The target was a metallo-beta-lactamase domain-containing protein from Acidobacteriota.

Target sequence: MYKLETFAVGPLGCNCSLLWDPEAGTGVVVDPGGDGARIAARVQALGFRVRALLHTHAHFDHVGATRELQDLWQCPALLHEGDRFLLDALDMQTGLFGMDPIPRPETAGLAHGDVLEGLKTLHTPGHTPGSCCFHGAFERGGVVLAGDTLFQGGVGRTDLWGGSWEHLEESIHRELYALPDATLVIPGHGPSTTIGGEARENPYVRRTGRS

Starting minibinder sequence: LALSIKELGRLFAELAVDNIPDDYLANGEWWKKIRNEFYKKHGLSVDDMTFQEFVDLPIAMLKEFHDVLEERRRARQ

Backbone model:
Amino acid sequence: MYKLETFAVGPLGCNCSLLWDPEAGTGVVVDPGGDGARIAARVQALGFRVRALLHTHAHFDHVGATRELQDLWQCPALLHEGDRFLLDALDMQTGLFGMDPIPRPETAGLAHGDVLEGLKTLHTPGHTPGSCCFHGAFERGGVVLAGDTLFQGGVGRTDLWGGSWEHLEESIHRELYALPDATLVIPGHGPSTTIGGEARENPYVRRTGRS
Amino acid sequence: LALSIKELGRLFAELAVDNIPDDYLANGEWWKKIRNEFYKKHGLSVDDMTFQEFVDLPIAMLKEFHDVLEERRRARQ
């Protein structure tokens, strides 16, 4: 049975998720956006081996601890190739925020449909071209780690480099609003929500009734 | 702020493009330096900003940077 723990890291409060199987003793870390020592200490306390670092997208606040943890655990870091241009410009991102450079991680590709530790990768472009969500259809209801695609009462902004409103709206309808209504949404920032709640009430994108 | 986020972003972009190094995409020290120079010139301090302003200004700066760079490229023709 997979366990999930989420906590905010880094200067912009990125939700970092730890997902692991206590019986197998293995798991993944999603969006290690900062505070690498805290993330490492928590994984050590929980006692699982990290198989990969997964990324919803490559804005600096979601990859801030990736290289540090990659080096510590000697595990792969996975990112959709549509966001490689953001990694190529990581120093521009941190510099514009007045922050120190972060070491560039070495990433391998994620693709739509990939499965690791019970998480299925959904390519959901819009916030960034390589934005992904990770869906786990677990026994007591599913979870989707939605990055900056869907928030409680909001959606990802699309006015950043590579963003597209049309792609975001399509992605939410096609990939997220097709999930069971009870699916827990853990966004990249802020409080959790549900697919059903957002599909009915989100001020920006709602499930349209078409028969 | 005395100027809008968009106006500040545009002024930053003009400063940055006027001083752009060949390796700008990979030159984090230059980005930080030019951003800090801009903040100082306009009396901007993170301590005086709301969180939303802190986030929105760098975003506007980047958006306007791309626009100014393209405009200057066209003007050289």
């Amino acid at each position: 049975m997979y366990k999930l723990e989420t906590f905010a890291v880094g200067p912009l409060g990125c939700n970092c998720s730890l997902l692991w199987d206590p019986e197998a003793g293995t798991g993944v870390v999603v969006d290690p956006g900062g505070d690498g020592a805290r993330i490492a200490a928590r994984v050590q306390a929980l006692g699982f081996r990290v198989r990969a670092l997964l990324h919803t997208h490559a804005h600096f606040d979601h990859v801030g601890a990736t290289r540090e943890l990659q080096d510590l655990w000697q595990c792969p870091a996975l990112l959709h190739e549509g966001d490689r241009f953001l990694l190529d410009a990581l120093d521009m991102q941190t510099g514009l925020f007045g922050m120190d450079p972060i070491p560039r991680p070495e990433t391998a590709g994620l693709a739509h449909g990939d499965v690791l530790e019970g998480l299925k990768t959904l390519h959901t472009p819009g916030h960034t071209p390589g934005s992904c969500c990770f869906h786990g259809a677990f026994e007591r209801g599913g979870v989707v780690l939605a990055g900056d695609t869907l928030f409680q009462g909001g959606v990802g902004r699309t006015d950043l480099w590579g963003g597209s409103w049309e792609h975001l709206e399509e992605s939410i309808h096609r990939e997220l609003y097709a999930l069971p209504d009870a699916t827990l949404v853990i966004p990249g920032h802020g409080p959790s929500t549900t697919i059903g709640g957002e599909a009915r009430e989100n001020p920006y994108v709602r499930r349209t009734g078409r028969s | 702020l005395a100027l809008s986020i968009k106006e500040l972003g545009r002024l930053f972009a003009e400063l940055a493009v006027d001083n752009i190094p060949d390796d700008y995409l990979a030159n984090g020290e230059w980005w930080k330096k030019i951003r800090n120079e801009f903040y100082k010139k306009h009396g901007l301090s993170v301590d005086d900003m709301t969180f939303q302003e802190f986030v929105d200004l760098p975003i506007a700066m980047l958006k306007e940077f791309h626009d100014v760079l393209e405009e200057r490229r066209r003007a050289r023709q």

All structures and binding effects described here were computed, and none was measured in an experiment.

For the first candidate, Lys32 to Leu in the binder's second helix, predicted binding stayed about the same. The lysine had formed a salt bridge with target Asp100 and rested against Gly98 and Met99, whereas leucine lay against Gly95 and Gly98. Binder Arg35 also lost its hydrogen bond to target Leu96 and its packing against Phe97. The salt bridge appeared dispensable, but with nothing gained, the starting design remained the incumbent.

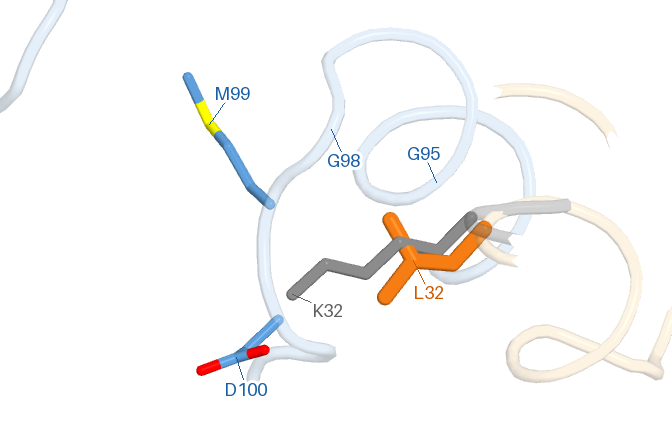
Lys32 to Leu, with the old side chain in gray, the new one in orange, and target Gly95, Gly98, Met99 and Asp100 in blue. In every panel, a dashed line is a polar contact in that particular model; the text counts only contacts that most of the models share.

The binder was next changed by Asn27 to Ser, in a loop, with no net effect on modelled binding. Asparagine had made no lasting contact with the target, and serine only grazed target Asp91. Exchanging small polar residues at the rim seemed to matter little, despite some shifts in packing elsewhere, and the mutation was not kept.

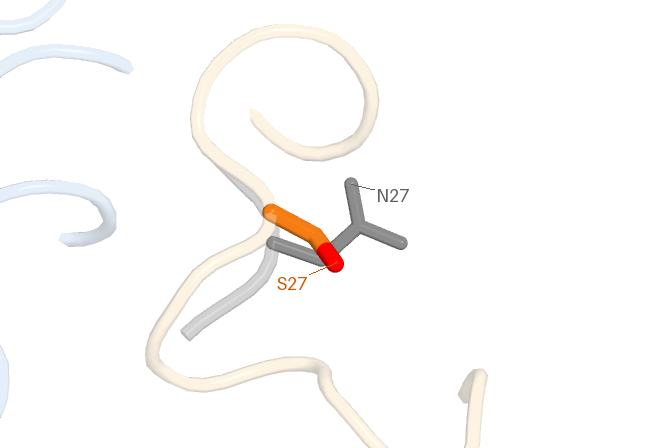
Asn27 to Ser, with no target residue near enough to be drawn.

Following Arg35 to Lys in the second helix, the target was predicted to be bound less well than by the incumbent. Arginine had hydrogen-bonded to the backbone of target Leu96 and Phe97 while lying against both residues and Gly98. Lysine retained only the packing against Leu96, and binder Phe54 lost touch with target Met99. Since the positive charge was preserved, the loss probably reflected the reach and hydrogen-bonding geometry of the guanidinium group. Arg35 stayed.

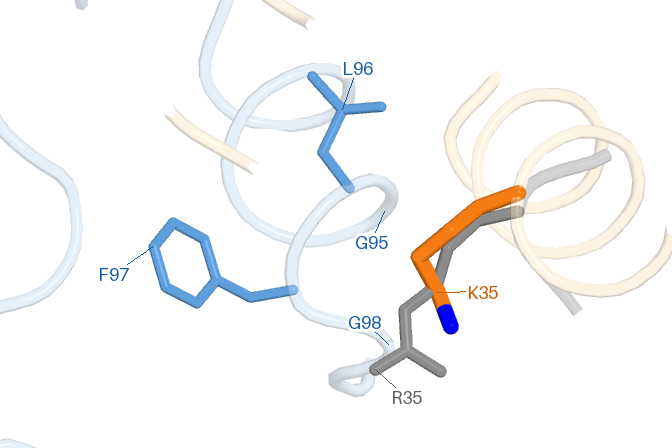
Arg35 to Lys, beside target Gly95, Leu96, Phe97 and Gly98.

With Ile59 to Val, in the third helix, computed binding held. Isoleucine had reached target Arg157 and Leu160, while the shorter valine reached only Leu160. This suggested that nonpolar contact with Arg157 contributed little. The incumbent was unchanged.

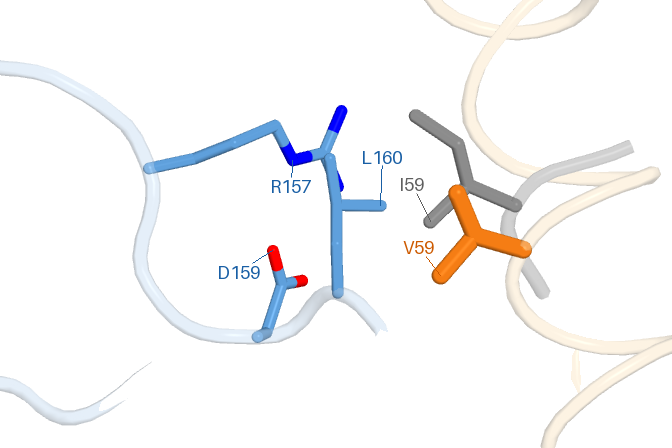
Ile59 to Val, beside target Arg157, Asp159 and Leu160.

For the Phe51 to Tyr candidate, also in the third helix, binding was expected to remain much as it was. Either ring sat against target Leu12, and the added hydroxyl found no hydrogen-bonding partner on the target. The position apparently accepted both aromatic residues, and phenylalanine was retained.

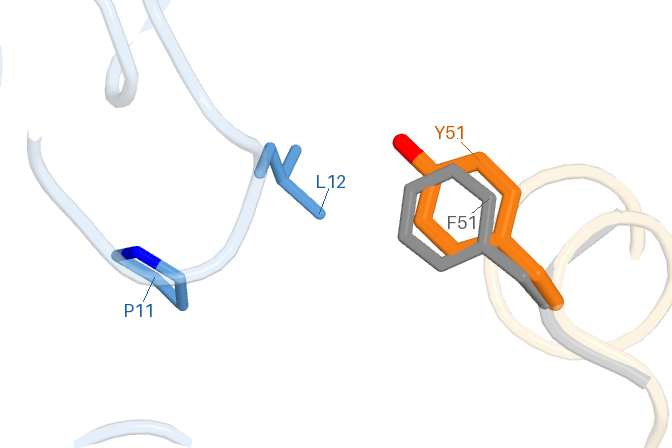
Phe51 to Tyr, near target Pro11 and Leu12.

Changing the binder's loop by Ala26 to Val had no net effect on predicted binding. Alanine had brushed target Asp91, and valine brushed Asp88 as well, while binder Phe54 lost its contact with target Leu12. A larger nonpolar group probably had little to gain from glancing contact with acidic residues. The mutation was set aside.

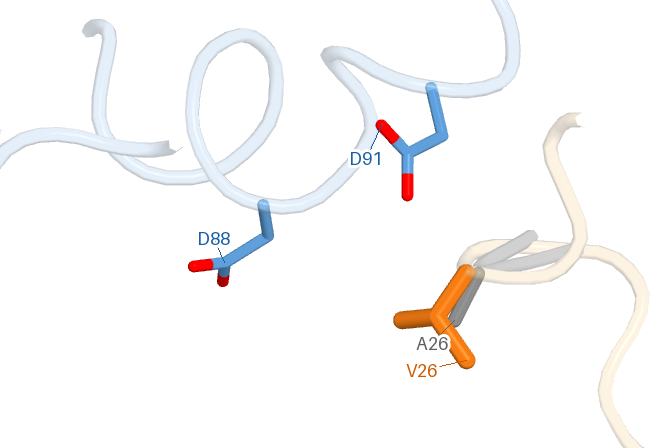
Ala26 to Val, near target Asp88 and Asp91.

Following Lys41 to Glu in the second helix, the target was modelled as bound about as well as by the incumbent. Neither side chain made a persistent contact with the target, which probably explained why even a charge reversal made no difference. Lys41 was retained.

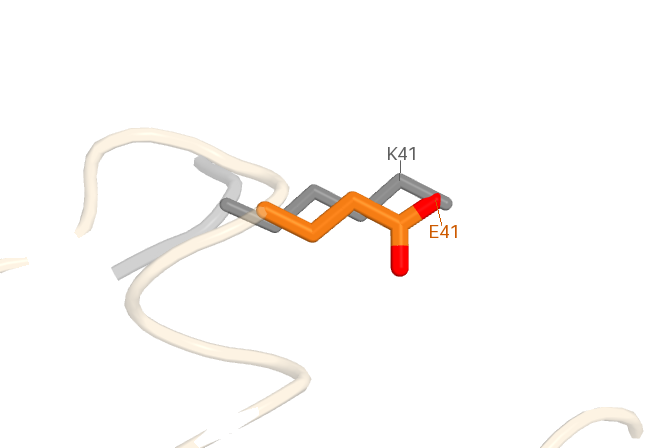
Lys41 to Glu, with no target residue close enough to appear.

The next mutation was His66 to Phe in the third helix, and predicted binding improved. Histidine had rested against target Trp161 alone. Phenylalanine kept that contact and also reached target Met92, bridging a loop and a helix of the target. A fully nonpolar ring plausibly suited these hydrophobic neighbours better than imidazole, which is more costly to remove from water. This candidate became the incumbent.

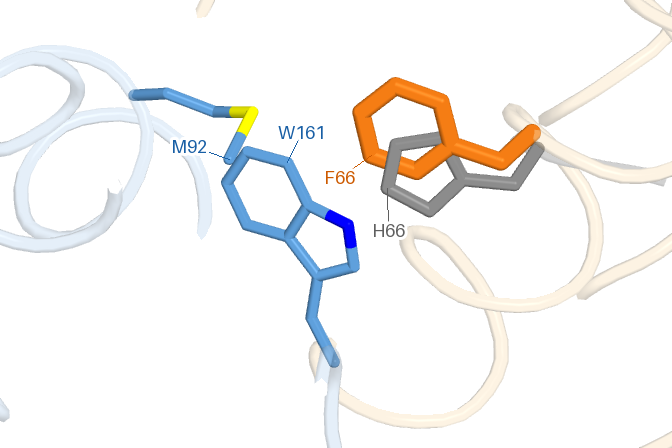
His66 to Phe, with target Met92 and Trp161.

For the Pro58 to Ala candidate, in the third helix, modelled binding deteriorated sharply. The proline ring had fitted against target Leu96 and Phe97, whereas alanine met only Phe97. The salt bridge from binder Asp56 to target Arg157 also disappeared, as did the contact between binder Lys32 and target Met99. Although alanine usually favors helices, proline here may have supplied both a close fit and a backbone shape that positioned other residues. Pro58 stayed.

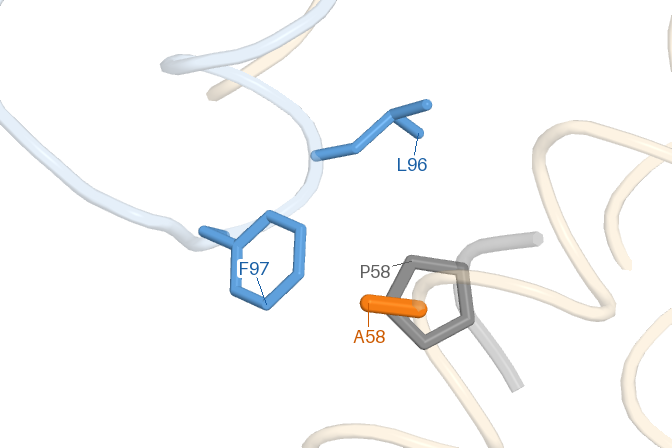
Pro58 to Ala, with target Leu96 and Phe97.

The binder was then changed by Leu25 to Gln in the loop, and predicted binding was impaired. Leucine had lightly touched target Asp88, Ala89, Met92 and Trp161. Glutamine settled against Met92, as did binder Tyr24, but binder Arg35 and Ile59 lost their packing against target Phe97 and Arg157, respectively. The cost may have come from those losses or from placing a polar amide beside a hydrophobic patch. Leucine was kept.

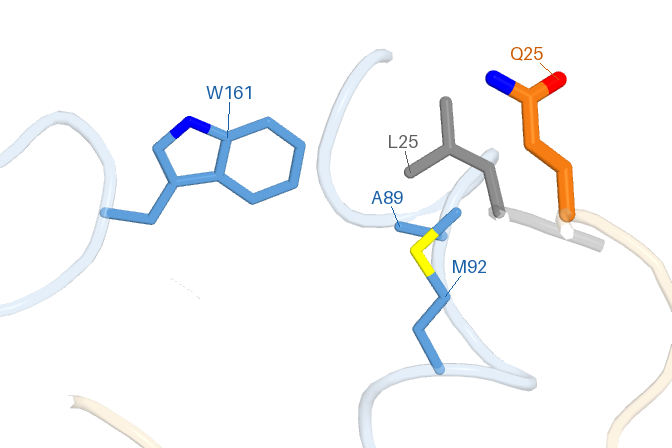
Leu25 to Gln, near target Ala89, Met92 and Trp161.

Following Ile59 to Gln in the third helix, the target was predicted to be bound better than by the incumbent. Glutamine preserved the packing against target Arg157 and Leu160 and added a hydrogen bond to Arg157, while binder Lys63 regained contact with target Asp159. Given the neutral result with valine, the benefit probably came from offering the arginine a polar partner. The new incumbent carried both Gln59 and Phe66.

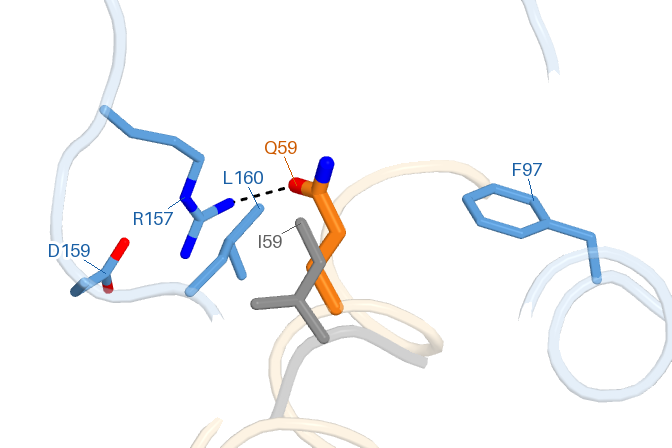
Ile59 to Gln, among target Phe97, Arg157, Asp159 and Leu160.

With Arg35 to Ile, in the second helix, computed binding worsened greatly. Isoleucine still touched target Leu96, but it gave up the backbone hydrogen bonds and the packing against Phe97 and Gly98. These target residues lay where a helix ended, a place where carbonyl oxygens are often free to accept hydrogen bonds, and a hydrocarbon side chain has none to donate. The mutation was discarded.

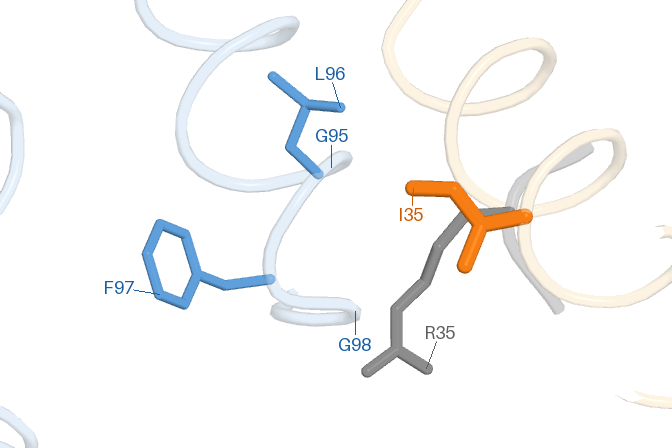
Arg35 to Ile, beside target Gly95, Leu96, Phe97 and Gly98.

For the Arg35 to Ala candidate, predicted binding also fell far below the incumbent's. Of arginine's contacts, alanine kept only the packing against target Leu96. Binder Tyr39 gained a hydrogen bond to the Leu96 backbone, but this evidently did not compensate. Because a small residue fared poorly too, the missing arginine interactions were a likelier cause than crowding. Arg35 again stayed.

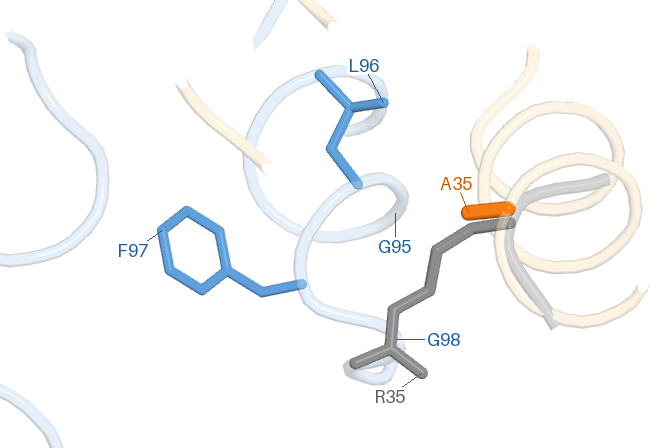
Arg35 to Ala, beside target Gly95, Leu96, Phe97 and Gly98.

Changing the third helix by Lys63 to Leu brought no net change in modelled binding. Lysine had lain against target Asp159, whereas leucine turned to Leu160 and Trp161, and binder Leu62 also reached Trp161. However, binder Gln59 lost both its hydrogen bond and its packing with target Arg157. The gains and losses may have cancelled, and the incumbent stood.

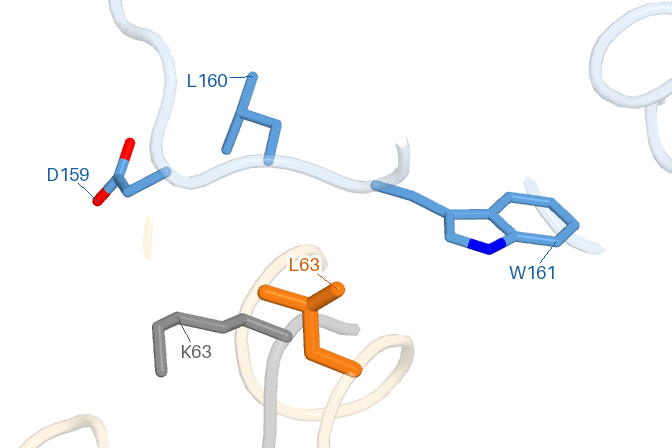
Lys63 to Leu, with target Asp159, Leu160 and Trp161.

Following Met61 to Trp in the third helix, the target was expected to be bound far more weakly than by the incumbent. Both side chains touched target Leu96, so the contacts did not explain the result. One possibility was that the rigid, bulky indole fitted poorly in a space suited to flexible methionine. Met61 was retained.

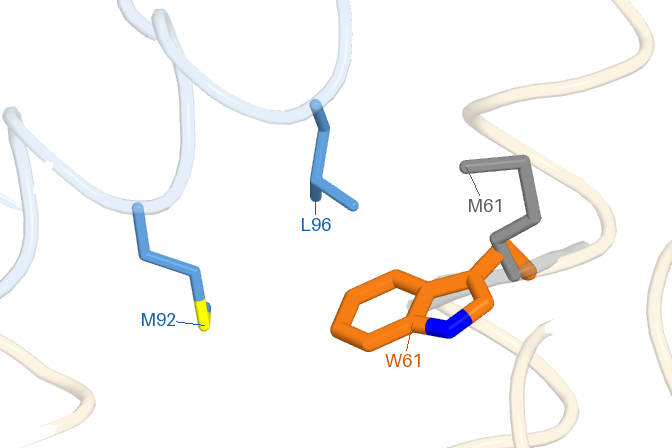
Met61 to Trp, near target Met92 and Leu96.

With Leu62 to Met, in the third helix, predicted binding improved. Leucine had contacted target Met92 and Leu96, and methionine extended this to Gln93 and Trp161. Elsewhere, binder Leu25, Gln59 and Lys63 gained contacts with target Ala89, Phe97 and Leu160, respectively. Gln59 stopped packing against target Arg157 but kept its hydrogen bond. The longer, unbranched side chain probably filled the space between the target's helix and loop more completely, and the mutation was carried forward.

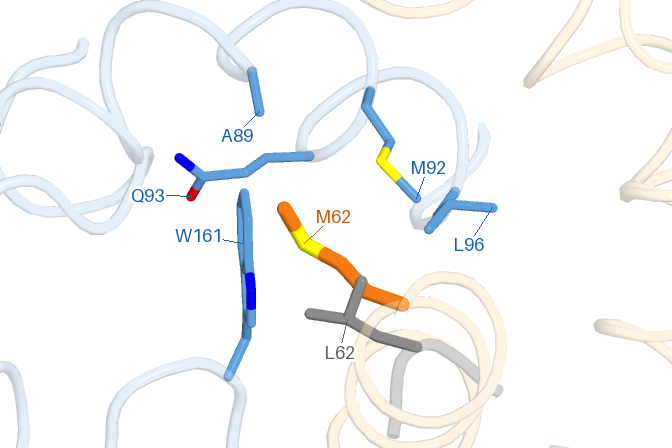
Leu62 to Met, among target Ala89, Met92, Gln93, Leu96 and Trp161.

The best design overall combined Ile59 to Gln, Leu62 to Met and His66 to Phe. It was predicted to bind far better than the starting design, and its interface was modelled with confidence.

Final sequence: LALSIKELGRLFAELAVDNIPDDYLANGEWWKKIRNEFYKKHGLSVDDMTFQEFVDLPQAMMKEFFDVLEERRRARQ

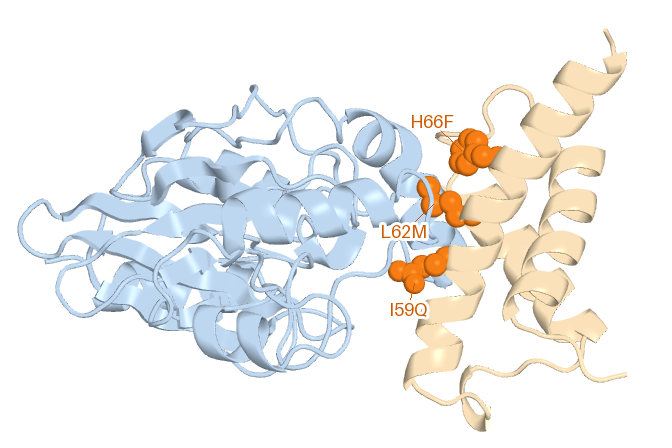
The whole final complex, with the target in pale blue, the binder in pale orange, and the side chains that differ from the start as orange spheres.

Taken together, the predictions favored a binder that covered the hydrophobic surface formed by target Met92, Leu96, Phe97, Leu160 and Trp161. On the binder, this called for proline at position 58, flexible methionine at 61 and 62, and a nonpolar aromatic ring at 66, with leucine preferred to glutamine at 25. Binder Phe12, Trp31 and Phe54 also lay against this surface, though they were never varied, and either phenylalanine or tyrosine at 51 served against target Leu12.

The favored polar residues were arginine at binder position 35, donating to the target backbone at Leu96, and glutamine at 59, accepting a hydrogen bond from target Arg157. Binder Asp56 formed a salt bridge with that same arginine, but its contribution was not tested separately.

The predictions argued most strongly against replacing binder Arg35 with a nonpolar residue, trading Pro58 for alanine, or placing tryptophan at 61, and even lysine was an inadequate substitute at 35. The mutations tried at binder positions 26, 27, 32, 41 and 63 made little difference to predicted binding, so added hydrophobicity was favored only where it appeared to fit the target and leave the important polar contacts in place.